Designing a minibinder against an Asp23/Gls24 family protein

The starting design was a 79-residue minibinder that laid two helices and the loop between them against its target, an Asp23/Gls24 family envelope stress response protein from Chloroflexota.

The target sequence, possibly a single domain of the protein: MEEQHPIPGKVTIESEVLETIAGLTAQGVPGVARMAQKTDVERFLGLGSRSVQVRVSEGRVGIDLHVMAEPGISLLRLGRDIQKHVTQAIQQTIGMPVEVVNVYIEDVIFPSSAGEQLAG

The starting binder: SLALAFRILAELYRHFRRRRNRGGPISPAEFRVLKRLMAVVFGEALGLSVDDLESPDELFDFYDRHQEALEAAVRRRAQ

Computed backbone of the complex, before any changes:
Amino acid sequence: MEEQHPIPGKVTIESEVLETIAGLTAQGVPGVARMAQKTDVERFLGLGSRSVQVRVSEGRVGIDLHVMAEPGISLLRLGRDIQKHVTQAIQQTIGMPVEVVNVYIEDVIFPSSAGEQLAG
Amino acid sequence: SLALAFRILAELYRHFRRRRNRGGPISPAEFRVLKRLMAVVFGEALGLSVDDLESPDELFDFYDRHQEALEAAVRRRAQ
Repeated sequence: MEEQHPIPGKVTIESEVLETIAGLTAQGVPGVARMAQKTDVERFLGLGSRSVQVRVSEGRVGIDLHVMAEPGISLLRLGRDIQKHVTQAIQQTIGMPVEVVNVYIEDVIFPSSAGEQLAG
Repeated sequence: SLALAFRILAELYRHFRRRRNRGGPISPAEFRVLKRLMAVVFGEALGLSVDDLESPDELFDFYDRHQEALEAAVRRRAQ
């Protein structure tokens, strides 16, 4: 007899699955430039957390997302759009209720000033 | 968008395949998630149905057989 699972709610979907769906969905919301992921060195040194953190308690999903935004948009609207899309994706794909989606917009990243038109 | 749905599918496929290779179980709920996502992506990109696939191994085989065509269809829309 191998180790028994606790018998609380539905531990049928591993958190990595939820993290993948939440993170990629957030990246696809218009206005998100990329996720605010710390490097392996920064995480090793304790300088930050992953850009997607998922918690499951009593069958309810809590999600923290850290993103970088594109310029020229309402950051409040962006945050609400991310919350909406991620909640919908989890509920529609997985069928678990989402208790909270916390969105942390870490910075605004201008698309390449590739035209880096530095007078000069 | 199709490109986003494909990226999610590809990441989950690799995750489930790796888990299966290590002898780990794929729960009925996880099977339904993978199947639903495959239905959307393969249906939209290639017009293919996965409704008759009833096990994780059947889903994996289907994915492997059609992966190249799927990637090409998605890439064309990205260009």

On the binder's first helix, Leu4, Arg7 and Ile8 gathered around target Leu24, while Leu12 lay against target Val17, Thr20 and Ile21. Farther along, His15 met target Glu16, Phe16 covered target Val17, and Arg19 formed a salt bridge with target Glu14. Binder Ser27, in the loop, and Ala29 and Glu30, on the second helix, lined the target loop from Thr12 to Glu14. Binder Val33 and Arg36 reached a helical patch of the target at Gln92, Thr93 and Ile94.

All structures were computed, and each reported shift in binding reflects a model's assessment of the interface rather than a measurement. Every design was built on the running best, initially the starting binder.

The first design combined Leu4Lys and Phe16Asp, replacing side chains that touched target Leu24 and Val17. When it came to this pair, predicted binding got much worse. The model could no longer place the binder reliably. Charged groups probably suited these nonpolar contacts poorly, though the two effects could not be separated.

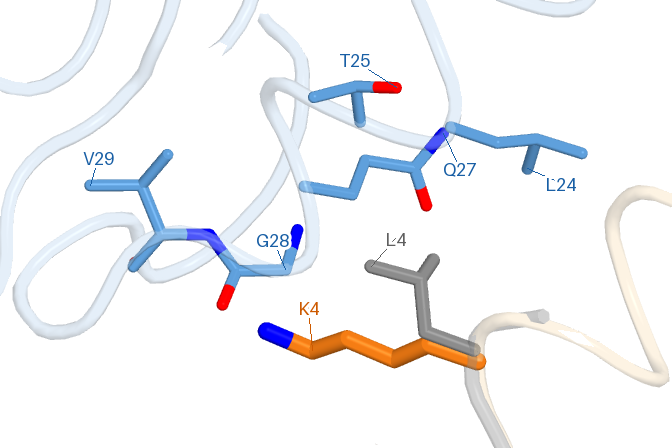
Leu4Lys overlaid on the earlier pose, with the old side chain gray, the new one orange, and target residues including Leu24 and Thr25 blue. The close-ups each come from a single predicted structure, whose polar contacts are dashed; only those that persist from model to model count as bonds in the text.

The next design paired Leu4Met, beside target Leu24, with Arg36Leu, where arginine had hydrogen bonded to the backbone of target Gln92. Placed in the running best, these changes shifted modelled binding very unfavorably. No dependable arrangement emerged. A leucine side chain cannot make that hydrogen bond, and methionine is more flexible than leucine, so either change might have contributed.

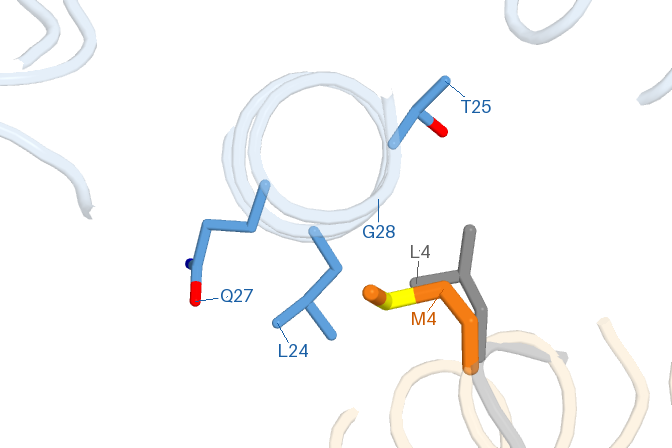
Leu4Met overlaid on the earlier pose, near target Leu24 and Thr25.

Ala10Val enlarged a first-helix residue that had no lasting contact with the target. Predicted binding after this change deteriorated. Valine made no steady contact either, so the interface offered no explanation, although valine's weaker preference for helices may have mattered.

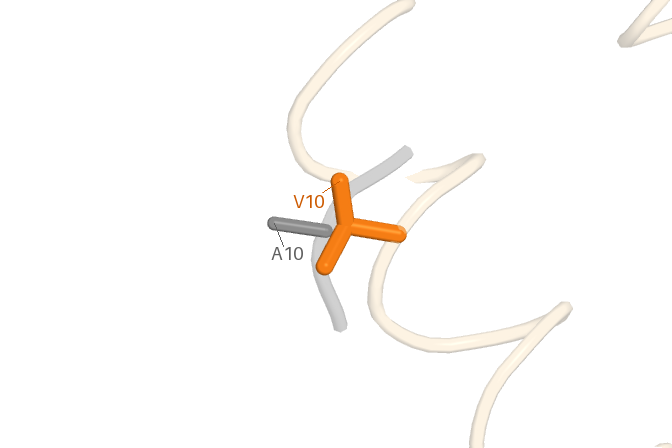
Ala10Val, with no target residue close enough to draw.

His15Lys replaced the ring that rested against target Glu16. The change was predicted to make a tighter binder, and this design became the running best. Lys15 still touched Glu16, while binder Arg19 switched its salt bridge from target Glu14 to Glu16 and binder Ser27 eased away from target Thr12. Lysine is more consistently positive than histidine, which probably suited this acidic patch.

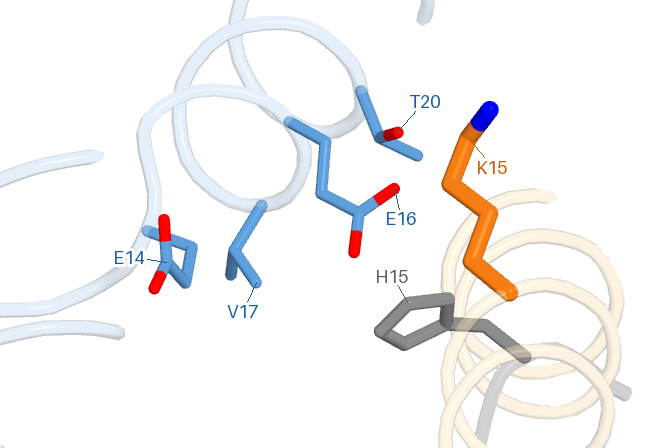
His15Lys beside target Glu14, Glu16, Val17 and Thr20.

Lys15Arg and Arg19Lys then swapped the two basic residues, the first touching target Glu16 and the second salt-bridged to it. Per the model, the swap probably lowered affinity greatly. The binder's position became uncertain. Since net charge was unchanged, side-chain reach and shape seemed to matter too.

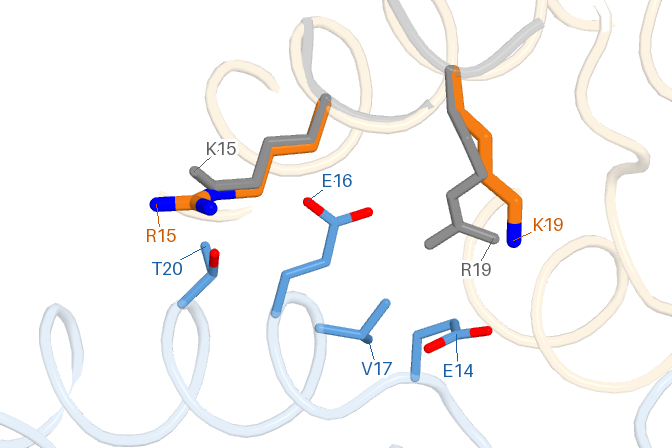
Lys15Arg and Arg19Lys overlaid on the earlier pose, near target Glu14 and Glu16.

Ala29Leu and Glu30Leu altered the second helix. Both original residues touched target Ile13, and Glu30 also met target Val17 and hydrogen bonded to the backbone of target Glu14. In this variant, computed affinity fell far below that of the running best. The model found no convincing fit, perhaps because of crowding at position 29, the missing hydrogen bond at position 30, or both.

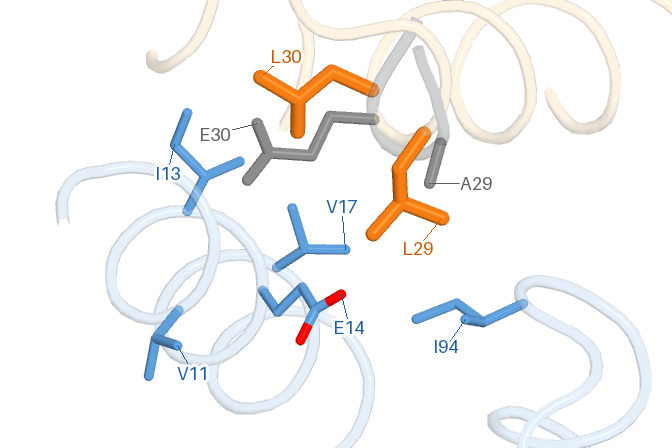
Ala29Leu and Glu30Leu near target Ile13, Glu14, Val17 and Ile94.

Arg19Glu and Arg36Glu reversed two charges. Arg19 had touched target Glu14 and paired with Glu16, while Arg36 only grazed target Gln92 and Thr93. With these reversals, predicted binding got far worse. No new contacts could be trusted. Repulsion between binder Glu19 and the target's glutamates was a plausible cause, but neither change was tested alone.

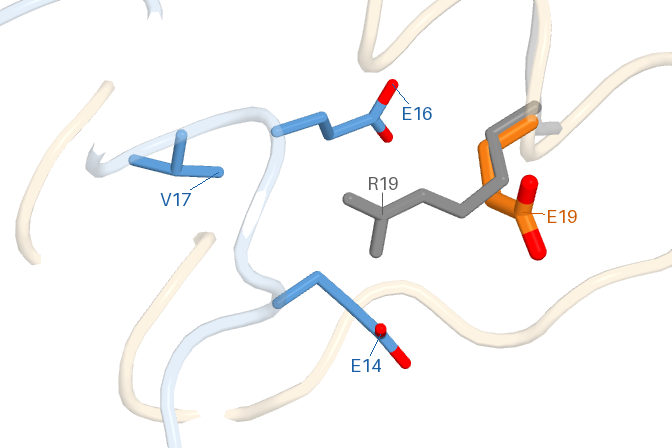
Arg19Glu overlaid on the earlier pose, near target Glu14, Glu16 and Val17.

Leu4Tyr and Glu11Tyr put aromatic rings on the first helix, where Leu4 touched target Leu24 and Thr25, and Glu11 touched target Thr20. Introduced into the running best, they shifted modelled binding sharply for the worse. The binder had no clear placement, possibly because one or both rings were too bulky to fit between the helices.

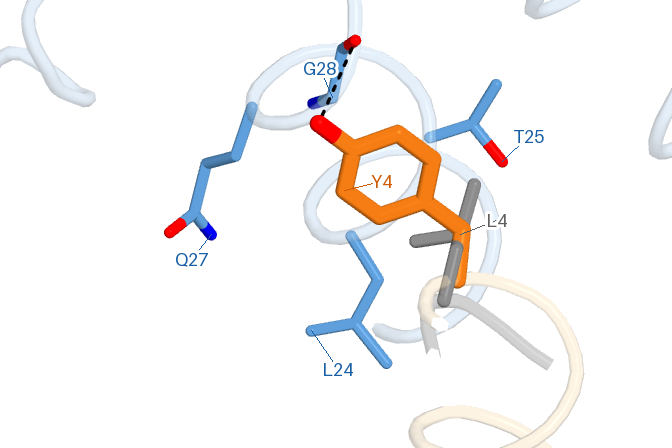
Leu4Tyr near target Leu24, Thr25, Gln27 and Gly28.

Phe16Leu put a smaller nonpolar side chain in place of the ring covering target Val17. Computed binding after this single change deteriorated severely. The model could not settle on a complex, suggesting that hydrophobicity alone was insufficient and that the ring's size or flat face mattered.

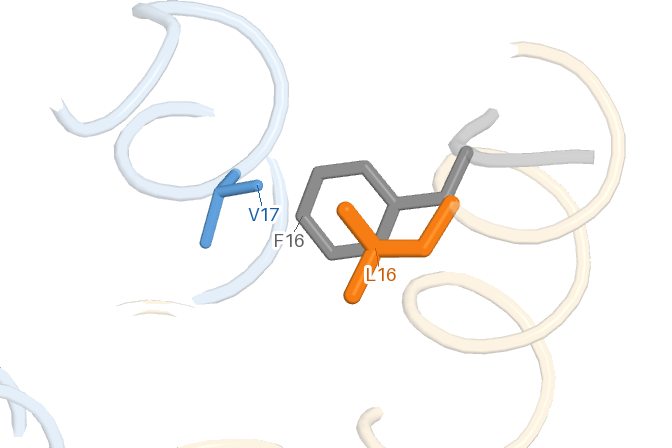
Phe16Leu beside target Val17.

Phe16Leu next appeared with Ser27Asn, altering both the contact with target Val17 and a loop residue that brushed target Thr12. The pair was predicted to make a much looser binder than the running best. The arrangement was again uncertain, so asparagine had not compensated for the missing ring.

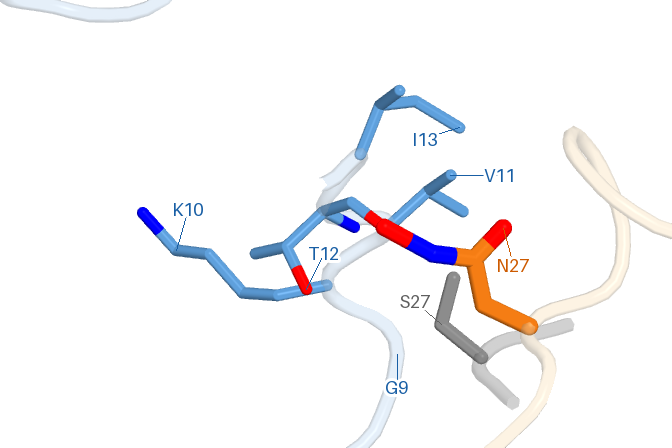
Ser27Asn near target Val11, Thr12 and Ile13.

Ser27Asn was then made alone, at the same light contact with target Thr12. Per the model, it probably lowered affinity by a wide margin. Binder Asn27 and Pro28 now touched target Val11. Binder Glu30 lost its contact with target Ile13 and its hydrogen bond to the Glu14 backbone, and sat near that glutamate's negative charge. The larger residue apparently disturbed the binder's alignment along the target loop.

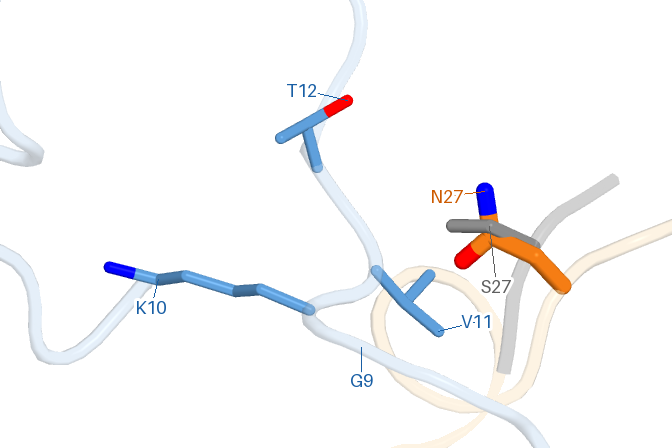
Ser27Asn near target Gly9, Lys10, Val11 and Thr12.

Arg19His replaced the side chain that lay against target Glu14 and formed a salt bridge with Glu16. This variant's predicted affinity decreased steeply relative to the running best. No reliable complex resulted. Histidine, shorter and mostly neutral, was probably unable to sustain the salt bridge.

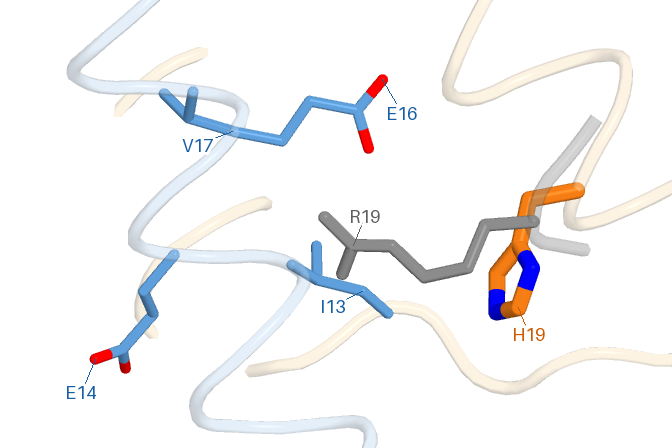
Arg19His near target Ile13, Glu14, Glu16 and Val17.

Leu4Ile and Phe16Tyr changed the residue touching target Leu24 and Thr25 and the one covering target Val17. For this pair, modelled binding got much worse. The contacts could not be resolved. Isoleucine branches closer to the backbone, and tyrosine adds a hydroxyl at a nonpolar contact, so either could have spoiled the fit.

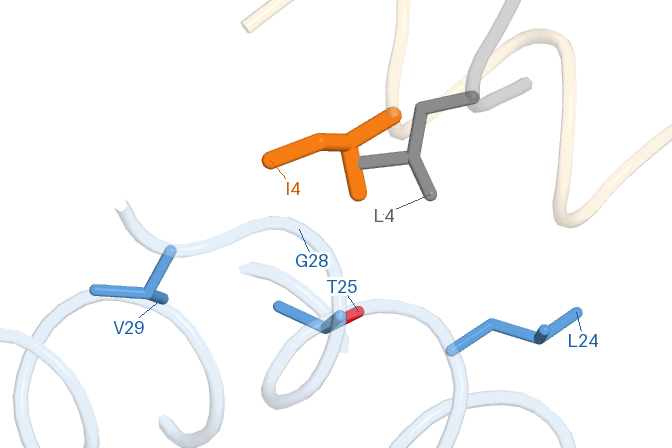
Leu4Ile near target Leu24, Thr25, Gly28 and Val29.

Leu4Tyr, now alone, altered the contact with target Leu24 and Thr25. Placed in the running best, it gave a large unfavorable shift in predicted binding. The tyrosine touched target Gly28 instead, suggesting that the ring could not occupy leucine's place. Thus Leu4Tyr could cause a large loss even without Glu11Tyr.

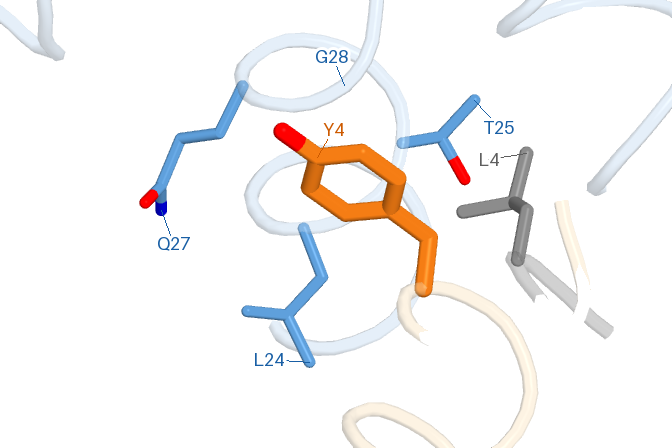
Leu4Tyr beside target Leu24, Thr25, Gln27 and Gly28.

Lys15Pro and Pro25Arg changed a helical residue touching target Glu16 and a loop residue with no steady target contact. Computed binding after these changes deteriorated greatly. The binder lacked a well-defined position. Proline at position 15 removed a positive charge and might have distorted the helix, but this design alone could not assign the cause.

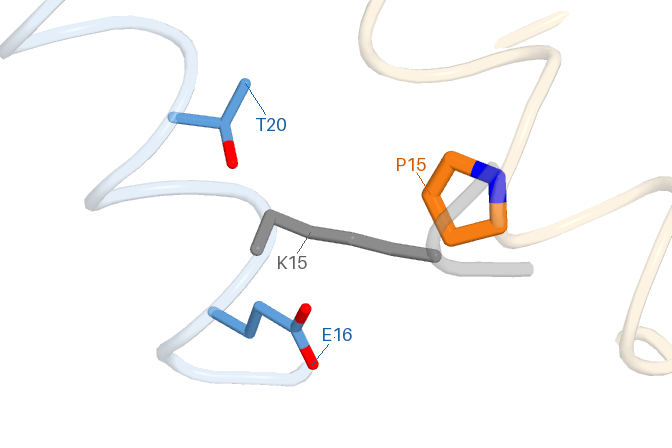
Lys15Pro near target Glu16 and Thr20.

Pro25Arg by itself changed only that loop residue, which had no regular partner on the target. It was predicted to make a tighter binder, and it joined His15Lys in the running best. Arg25 made no steady contact either, so contacts did not explain the gain, though altered loop flexibility or charge might have. The result pointed to Lys15Pro as the source of the preceding loss.

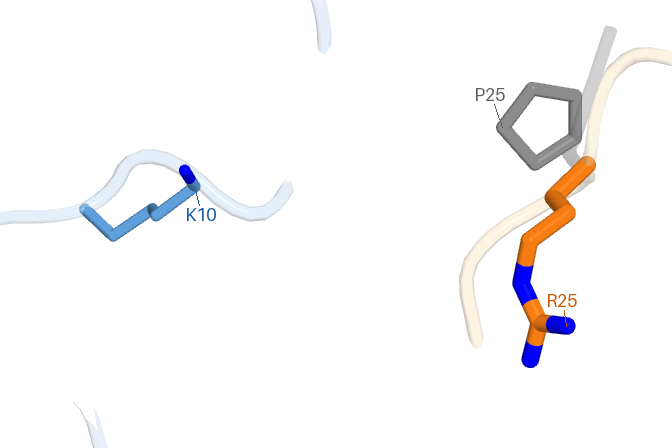
Pro25Arg near target Lys10.

Ile8Gln put a polar side chain where isoleucine lay against target Ile21 and Leu24. Per the model, it probably lowered affinity substantially. Glutamine kept both neighbors and added a hydrogen bond to target Thr25, but the binder shifted and its Glu11 lost touch with target Thr20. The new bond apparently did not repay the cost of placing an amide on a nonpolar surface.

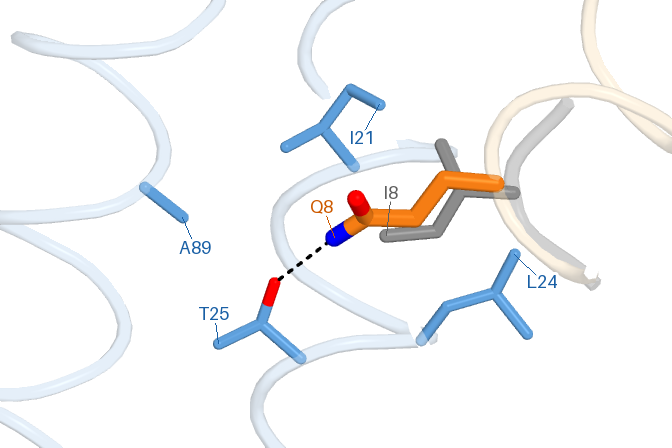
Ile8Gln near target Ile21, Leu24, Thr25 and Ala89.

Leu9Phe and Met38Gly changed residues on the first and second helices, neither in steady contact with the target. This variant's computed affinity increased, making it the running best. Neither new residue engaged the target, and binder Leu12 lost its contact with target Ile21, so the contacts left the gain unexplained. Repacking within the binder was possible, but neither change could be credited individually.

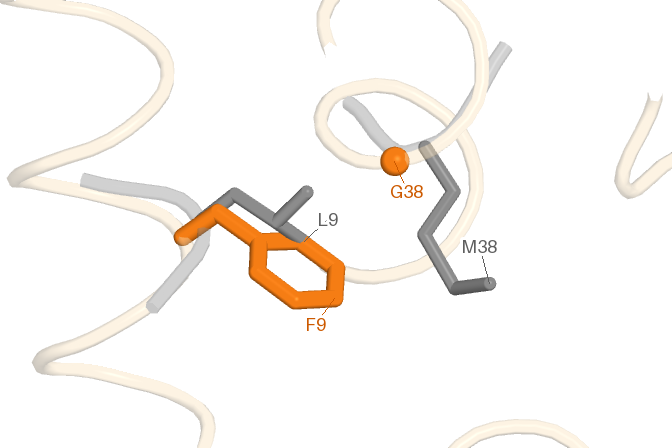
Leu9Phe and Met38Gly, with no target residue close enough to draw.

Arg7Trp and Leu12Phe replaced an arginine that hydrogen bonded to target Gln27 and a leucine that rested on target Val17 and Thr20. When it came to these changes, predicted binding got far worse. The model gave no trustworthy placement. Loss of the hydrogen bond, crowding by the rings, or both may have been responsible.

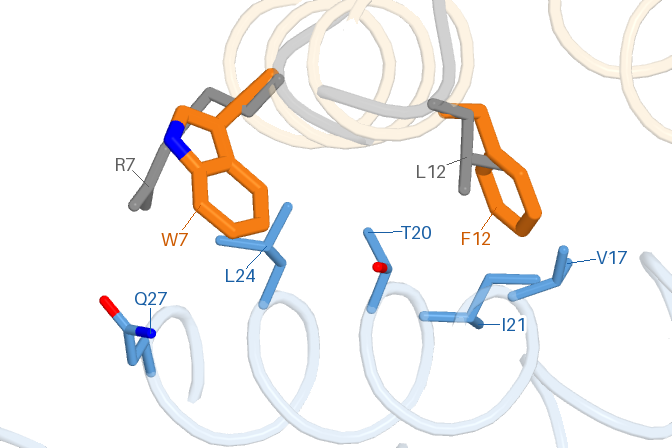
Arg7Trp and Leu12Phe overlaid on the earlier pose, near target Val17, Thr20, Ile21, Leu24 and Gln27.

The best design overall carried Leu9Phe, His15Lys, Pro25Arg and Met38Gly. It was predicted to bind far better than the starting design, and its interface was modelled with confidence.

Its sequence: SLALAFRIFAELYRKFRRRRNRGGRISPAEFRVLKRLGAVVFGEALGLSVDDLESPDELFDFYDRHQEALEAAVRRRAQ

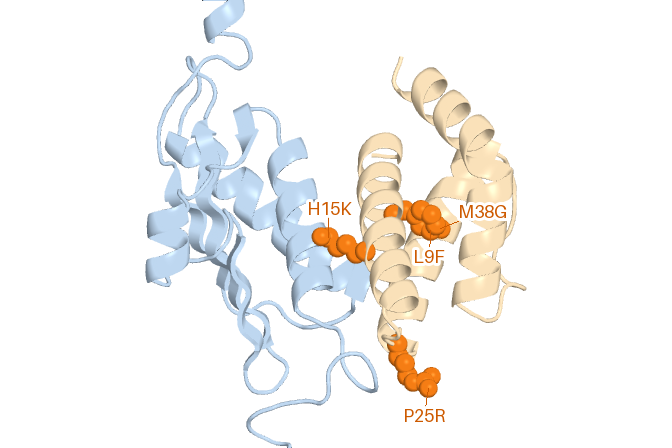
The whole final complex, with the target pale blue, the binder pale orange and the side chains that differ from the start as orange spheres.

The predictions favored a closely fitted nonpolar stripe of binder Leu4, Ile8, Leu12 and Phe16 along the target helix from Val17 to Thr25, with leucine at position 4 and phenylalanine at position 16 ahead of every design that replaced them. Beside this stripe, binder Arg7 hydrogen bonded to target Gln27 and binder Glu11 lay against target Thr20 and Leu24. At the target's acidic Glu14 and Glu16, the model preferred positive side chains, specifically lysine at binder position 15 and arginine at 19.

Along the target loop, the favored design kept a small Ser27 and the carboxylate of Glu30 for hydrogen bonds to the backbone, with Ala29 against target Ile13. Binder Val33 and Leu37 supplied nonpolar contacts to target Ile94 and Thr93, and binder Arg36 bonded to the backbone of target Gln92. The predictions disfavored polar groups or extra rings in the stripe, proline in the first helix, a larger residue such as asparagine at position 27, and loss of positive charge opposite the glutamates. They favored preserving these contacts while leaving room for gains at positions that did not directly touch the target.